A histidine sits on a loop near the start of PhoE, a broad specificity phosphatase from Actinomycetes, with a methionine and a proline close by. That loop is part of the site facing our 89-residue minibinder. Every structure and every effect on binding described here comes from computation, and none has been measured.

The target sequence is: MLVLVRHAMPVHGPEVPARDWVLSAEGRTAARELCARLPAGARLVASTEVKAIETIGAAITDRRFDEIERVEAYAGDFRTRRRAYVGGADHEDWERREDVVRRFADGVAEHVAAAGGRPVVIASHGMAMTLWLTATIGLADPAAFWEDLRFPDALVVGSGSVVRLG

The starting binder is: GSLFMTKEEMKEYAEKLLEKYKDDGEKASDEFLAKLKELVDSGKVTLQFILIFSSIFVKLFKEMLPDQPEAAEKAENRLNYFIAGEYGF

Computed backbone of the complex, before any changes:
Amino acid sequence: MLVLVRHAMPVHGPEVPARDWVLSAEGRTAARELCARLPAGARLVASTEVKAIETIGAAITDRRFDEIERVEAYAGDFRTRRRAYVGGADHEDWERREDVVRRFADGVAEHVAAAGGRPVVIASHGMAMTLWLTATIGLADPAAFWEDLRFPDALVVGSGSVVRLG
Amino acid sequence: GSLFMTKEEMKEYAEKLLEKYKDDGEKASDEFLAKLKELVDSGKVTLQFILIFSSIFVKLFKEMLPDQPEAAEKAENRLNYFIAGEYGF
């Protein structure tokens, strides 16, 4: 059993990089509620970003599950650029989608093998998860899927399917 | 008005808003979020601008309205959800 988790709500602040944002008080409450629904005895792996680690309390981190690397102004047409990226376009100064899928897939394969039949729970990020799911199971509308993700969100990945947990 | 504000201008805006609604911090938060939405929708401000402005507002809210801690917590949560909704963090 493989479960992908989008991290819970962080405290958004100007003084630290986004990768170092901690969970908000509401985010911690939601993370605890989500964790109560996760499979028992699972191998817990997170990206190296603090908000993902804190969401599931992962002891194992793996940078292959980090959010996509990019230079983003967060102004002008940024929402269109994000939708286009998850929908199939590459952008200058953004991690190539095929490289994101490759690193995520390598990470999944390694941790599934290491779990030895135990469930695997991976805490990651919206765009990275959407790209891997699109490549692996074929999402009908990747941009719509990405926009519908929650903070936090848990997704059970099956053969050719993805189902929200809870 | 100008969509590019210095930190001092941000502080002055937030102070005036919190003084105007000194007895009802939730109304101050409502108006502040409406201002942030206007700025985001203009397409002319960066994420860093929004993060700085929001941080200034929350800090001043707690300093100027210390008797409204529930409203301050609500304001901070509403700002987090606003930023997450607009920017997808």

In the starting model, the binder's third and fourth helices lie against the target's Met9, His12 and Pro14. The binder's tail end reaches the target's Trp21 and a second stretch, from Tyr74 to Arg82. Each candidate is made from the best design so far, the template, and compared with it.

Can you tell whether N80M improves or worsens binding? It is predicted to worsen it. The binder's Asn80, on the fourth helix, rests against the target's Met9 and His12 and hydrogen-bonds to the histidine, backbone included. Methionine keeps the packing and reaches the target's Ser24, but gives up those bonds, while the binder's Leu47 and Tyr87 slip off the target's Tyr74. This flexible side chain seems to return too little for what is lost.

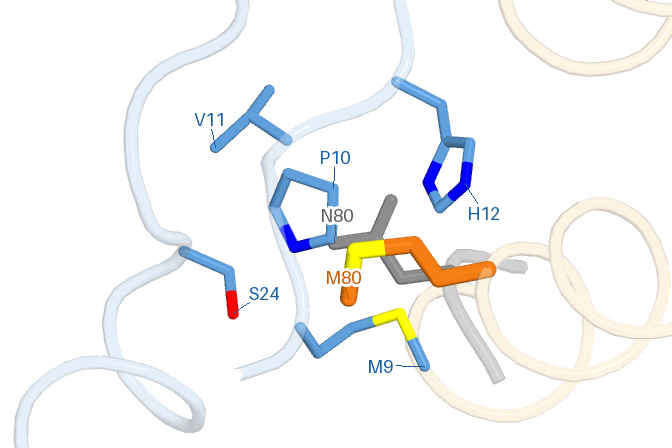
N80M beside the target's Met9, His12 and Ser24, with the old side chain in gray, the new one in orange and target residues in blue. These views use one predicted model apiece and draw its polar contacts as dashes; a bond that most other predictions lack is treated as absent in the text.

True or false: N77Y+N80L+I83L would cost the binder some of its binding. True, the predicted loss is large, and no reliable complex emerges. In the template, these fourth-helix positions hold the target's Glu26, Met9 and His12. Leucine cannot make the hydrogen bonds of Asn80, and tyrosine is much bulkier than Asn77, but the blame cannot be divided.

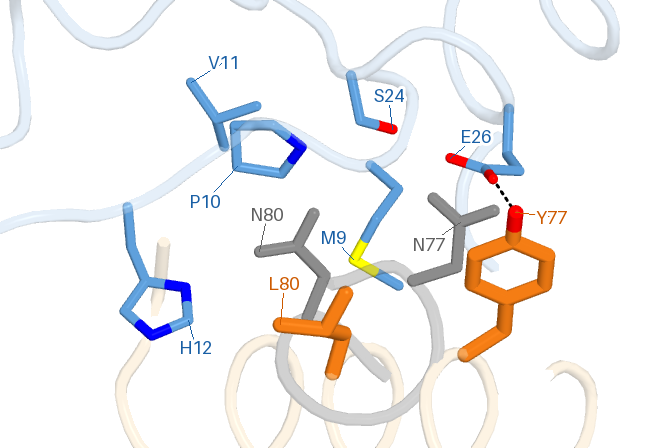
N80L and N77Y near the target's Met9, His12 and Glu26.

What does I52K do to complex formation? It is predicted to disfavour it strongly, leaving the binder with no dependable placement. Ile52, on the binder's third helix, leans on the target's Pro14. Lysine's length or positive charge may be awkward there, although one lost contact hardly explains so large a drop.

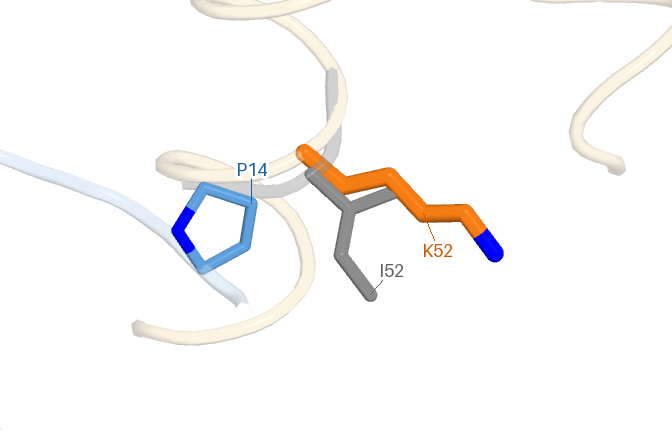
I52K next to the target's Pro14.

Does N80L+Y87W+F89E help or hurt? The computed result is far worse, with no convincing fit. Besides removing the hydrogen bonds of Asn80, it enlarges the binder's ring against the target's Tyr74 and Phe78. It also puts an acid in place of the terminal Phe89, which nestles among the target's His12, Trp21 and Tyr74. A charge among those rings is a plausible culprit, though not the only one.

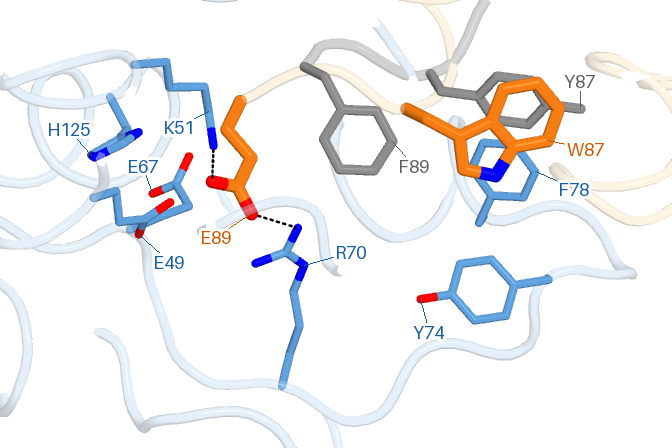
F89E and Y87W, with the target's Arg70, Tyr74 and Phe78.

Is it true that N80Y+E86W+F89K would weaken binding? Yes, heavily by prediction, and the binder finds no settled position. Tryptophan cannot keep the salt bridge from the binder's Glu86 to the target's Arg79, and lysine again replaces the terminal ring with a charge. With both changes present, we learn little about tyrosine at position 80.

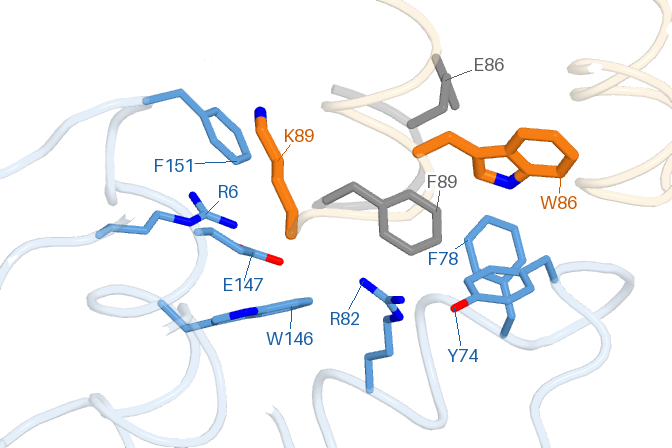
F89K and E86W laid onto the template's pose, near the target's Tyr74, Phe78 and Arg82.

How would F4N+L47F+N80D affect complex formation? It is predicted to be strongly disfavoured, with no trustworthy arrangement of the chains. The binder's Phe4 lies in a loop without lasting target contact, while Leu47, on the third helix, touches the target's Tyr74. Aspartate matches the size of Asn80 but trades its donor group for a negative charge. Any of these edits could be responsible.

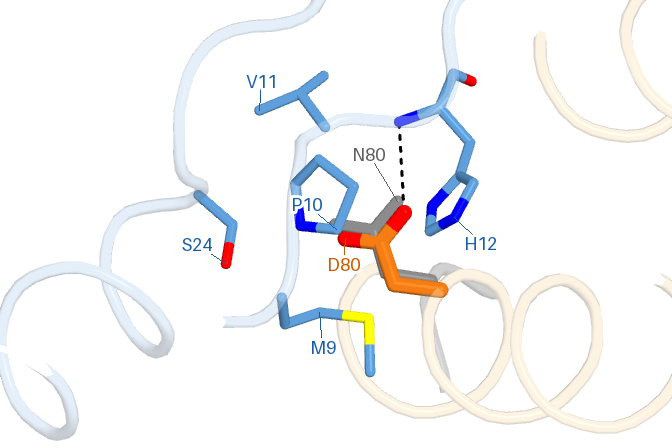
N80D beside the target's Met9, Val11 and His12.

Is binding better or worse with L51M? Worse, the prediction says. The binder's Leu51, on the third helix, fits against the target's His12, Gly13, Pro14 and Trp21. Methionine touches the same residues, but the binder's Asn80 no longer packs against His12. Leucine's compact, branched shape probably suits this hollow better than a flexible chain does.

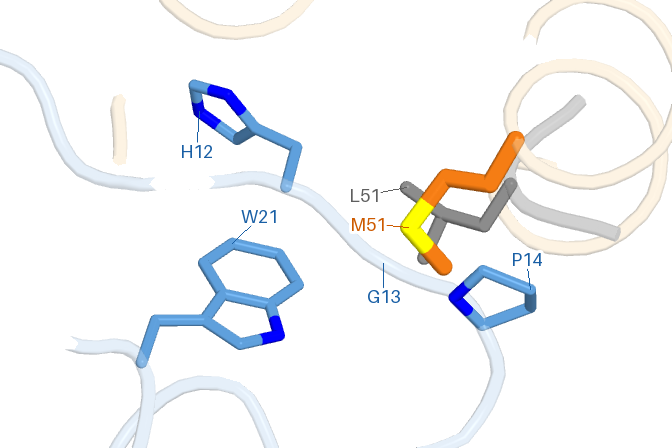
L51M among the target's His12, Gly13, Pro14 and Trp21.

True or false: L47V+I52E+N77D would give up some binding. False, predicted binding is about the same, and the template stays. The shorter Val47 loses the target's Tyr74, as do the binder's Tyr87 and Phe89, and Asp77 brings a like charge close to the target's Glu26. Glu52 still rests on the target's Pro14, and Phe89 gains a backbone hydrogen bond to the target's His7. Position 52 can apparently carry a charge, at least a negative one in this company.

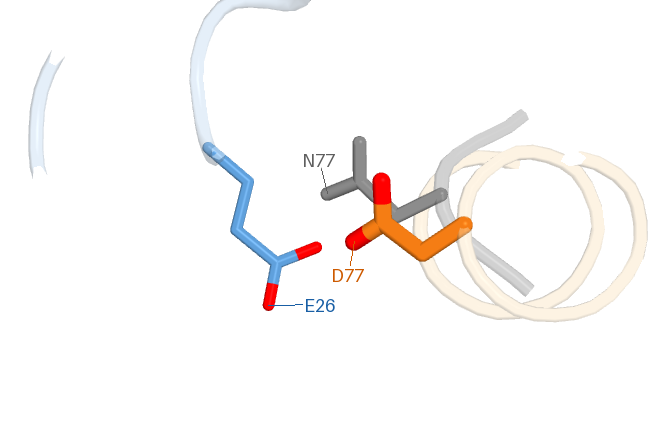
N77D near the target's Glu26.

What would you predict for L51E+G85N+F89L? Complex formation is expected to suffer badly, and no clear binding mode remains. Glutamate puts a charge where Leu51 meets the target's Pro14 and Trp21, and leucine removes the binder's terminal ring. Gly85, on the fourth helix, only grazed the target's Arg79. The first two edits look more suspect, but neither is isolated.

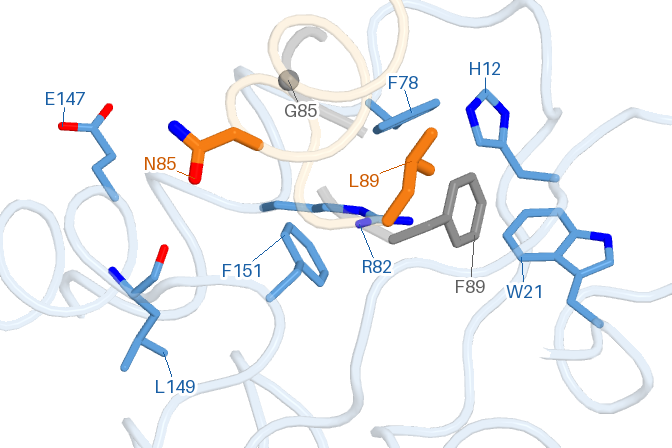
F89L and G85N, with the target's His12, Trp21, Phe78 and Arg82.

Can you tell which way L47M+L51Q+F89N moves binding? Sharply down in the model, which cannot place the binder with confidence. Along with changing the side chain beside the target's Tyr74, this candidate turns both binder residues that touch the target's Trp21 into polar amides. That suggests the patch needs a hydrophobic partner, and that being uncharged is not enough.

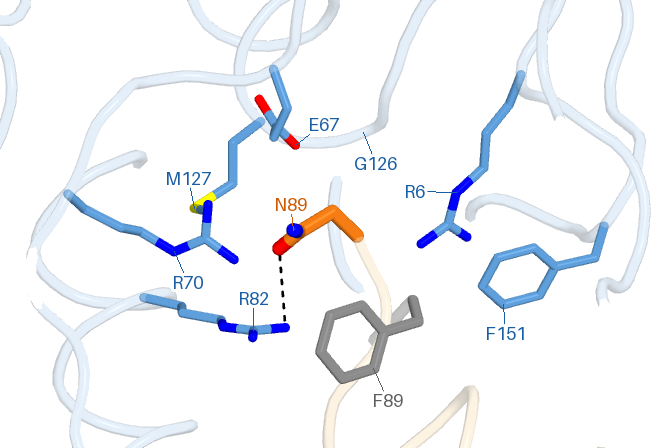
F89N, with the target's Arg6, Glu67, Arg70 and Arg82.

Would Y87F cost the binder some of its binding? No, it is predicted to gain, and this candidate becomes the template. Tyr87, late in the binder's fourth helix, lay against the target's Tyr74 and Phe78. Phenylalanine keeps Phe78 and the backbone hydrogen bond to the target's Arg82, but swaps Tyr74 for Ala75.

The binder's Val40 now packs on Ala75 too, and the backbones of Val40 and Val45 bond to those of the target's Gly76 and Ala75, replacing a link from the binder's Gly43 to Gly76. Removing the hydroxyl seems to let this target loop sit more snugly, even though Leu47 loses Tyr74 and Phe89 loses His12.

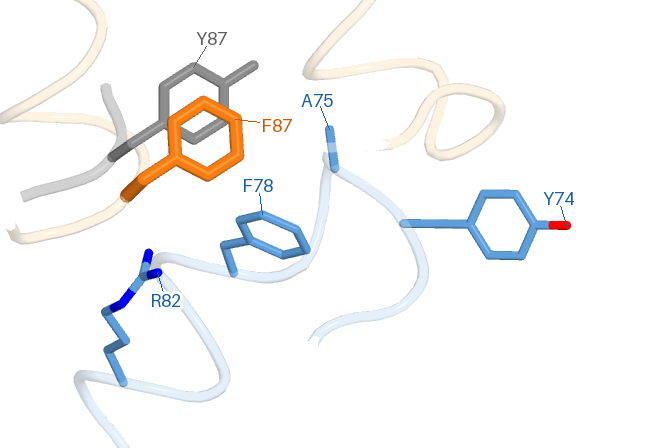
Y87F with the target's Tyr74, Ala75, Phe78 and Arg82.

What happens to complex formation with E76D? It is predicted to be disfavoured. Neither acid makes a lasting target contact from this spot on the binder's fourth helix, so the contacts offer no explanation. Aspartate is generally a poorer helix former than glutamate, and might unsettle a helix that carries much of the interface.

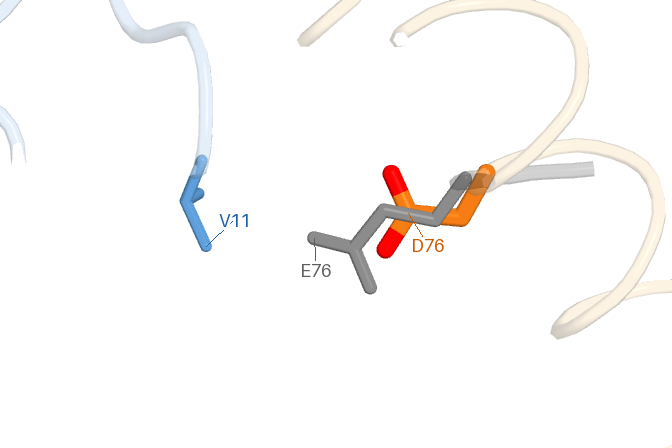
E76D near the target's Val11.

Does I83S improve or worsen binding? It worsens predicted binding greatly, and a well-defined complex disappears. The binder's Ile83 presses against the target's His12 from the fourth helix. Serine is small and polar, so it probably leaves the histidine without support. Since this edit comes alone, it is good evidence that the position needs hydrophobic bulk.

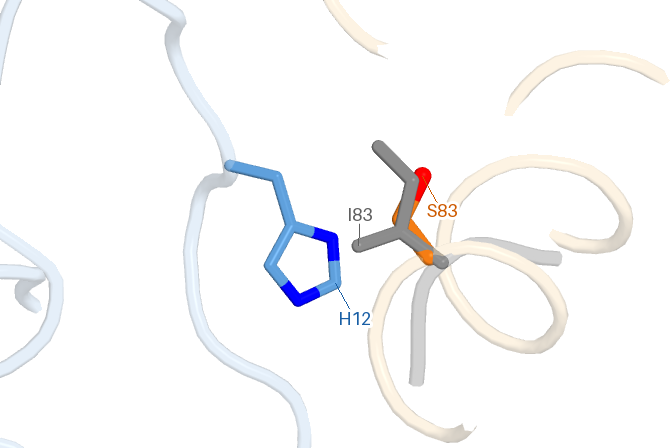
I83S beside the target's His12.

True or false: E76D+N80Q+F87W would lose binding. True, and the computed loss is large. Gln80 keeps the hydrogen bonds to the target's His12 and adds contact with Val11. Trp87, however, sits against the target's Tyr74 instead of Ala75, and the binder's Val40 and Val45 lose their hold on that loop. The bigger ring may undo the benefit of Y87F, though E76D was already harmful alone.

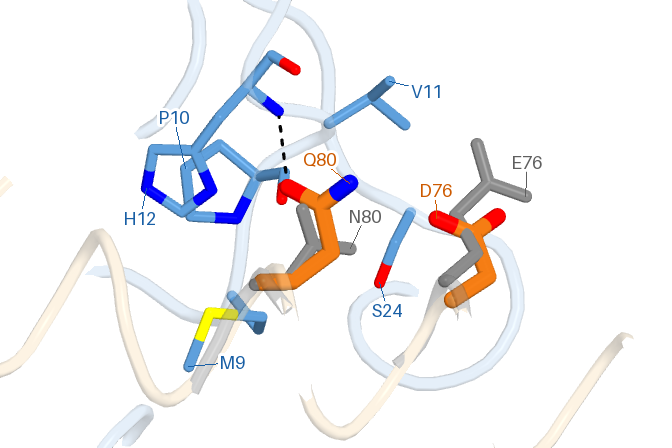
N80Q and E76D near the target's Met9, Val11 and His12.

Can you predict the effect of D41E+Q48N+F87Y on the complex? It is strongly disfavoured in the model. Position 41, on the binder's second helix, has no regular target contact either way. Gln48, on the third, packed on the target's Pro14 and hydrogen-bonded to its backbone, whereas the shorter asparagine only brushes it. Tyr87 returns to the target's Tyr74, and the Val40 and Val45 contacts vanish again. Both losses probably contribute.

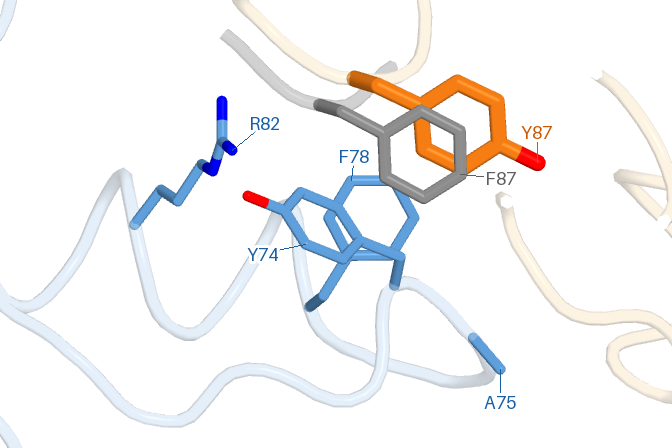
F87Y with the target's Tyr74, Ala75, Phe78 and Arg82.

Is binding improved or worsened by N80Y+I83L+G85D? It is predicted to improve, and all three edits enter the template. Tyr80 gives up the hydrogen bonds to the target's His12 but spreads across Met9, Val11, His12 and Ser24, so a broad ring may compensate where methionine did not. Leu83 keeps the packing on His12. Asp85 forms a salt bridge with the target's Arg79, packs against it, and makes backbone hydrogen bonds to Arg79 and Arg82.

The binder's Phe89 also regains His12, and Phe87 moves its backbone hydrogen bond from the target's Arg82 to Arg70. No edit can take sole credit. N80Y and I83L each appeared earlier in a far weaker candidate, which shows how little a combination reveals about its parts.

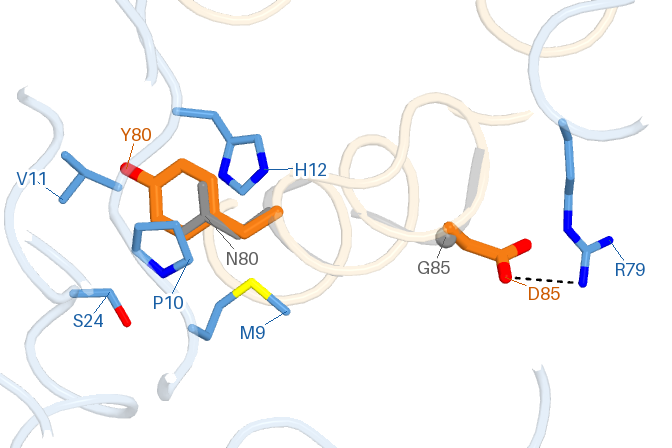
N80Y and G85D, with the target's Met9, Val11, His12, Ser24 and Arg79.

The best design overall carries N80Y+I83L+G85D+Y87F. It is predicted to bind far better than the start, with a confidently modelled interface.

Its sequence is: GSLFMTKEEMKEYAEKLLEKYKDDGEKASDEFLAKLKELVDSGKVTLQFILIFSSIFVKLFKEMLPDQPEAAEKAENRLYYFLADEFGF

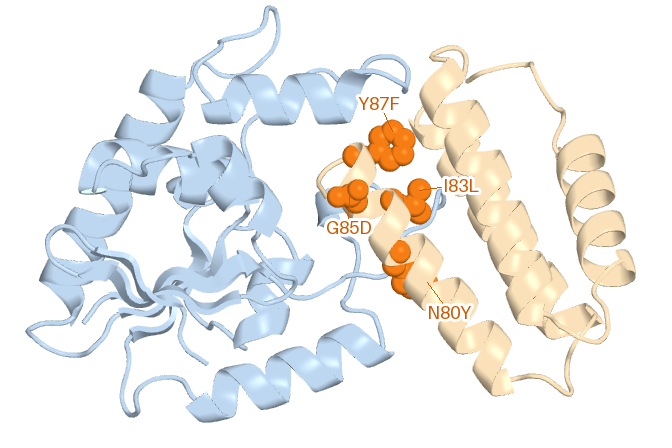
The final complex, with the target in pale blue, the binder in pale orange and the side chains that differ from the start as orange spheres.

So what does this target want? The predictions favour hydrophobic cover around its His12, Pro14 and Trp21: leucine at binder position 51, leucine or isoleucine at 83, and probably an aromatic ring at 89. Tyrosine at 80 suits the surface by Met9 in the winning combination, and glutamine at 48 is long enough to reach the backbone of Pro14. On the other side, they favour phenylalanine at 87 against the target's Ala75 and Phe78, accompanied by backbone bonds from the binder's Val40 and Val45. An acid at 85 complements the target's Arg79.

The predictions argue against methionine at 51 or 80, lysine at 52, serine at 83, tyrosine at 87 and aspartate at 76, even though that last position makes no steady contact with the target. Polar or charged side chains at 51 and 89, and tryptophan at 87, also look best avoided, although that evidence comes only from combined edits.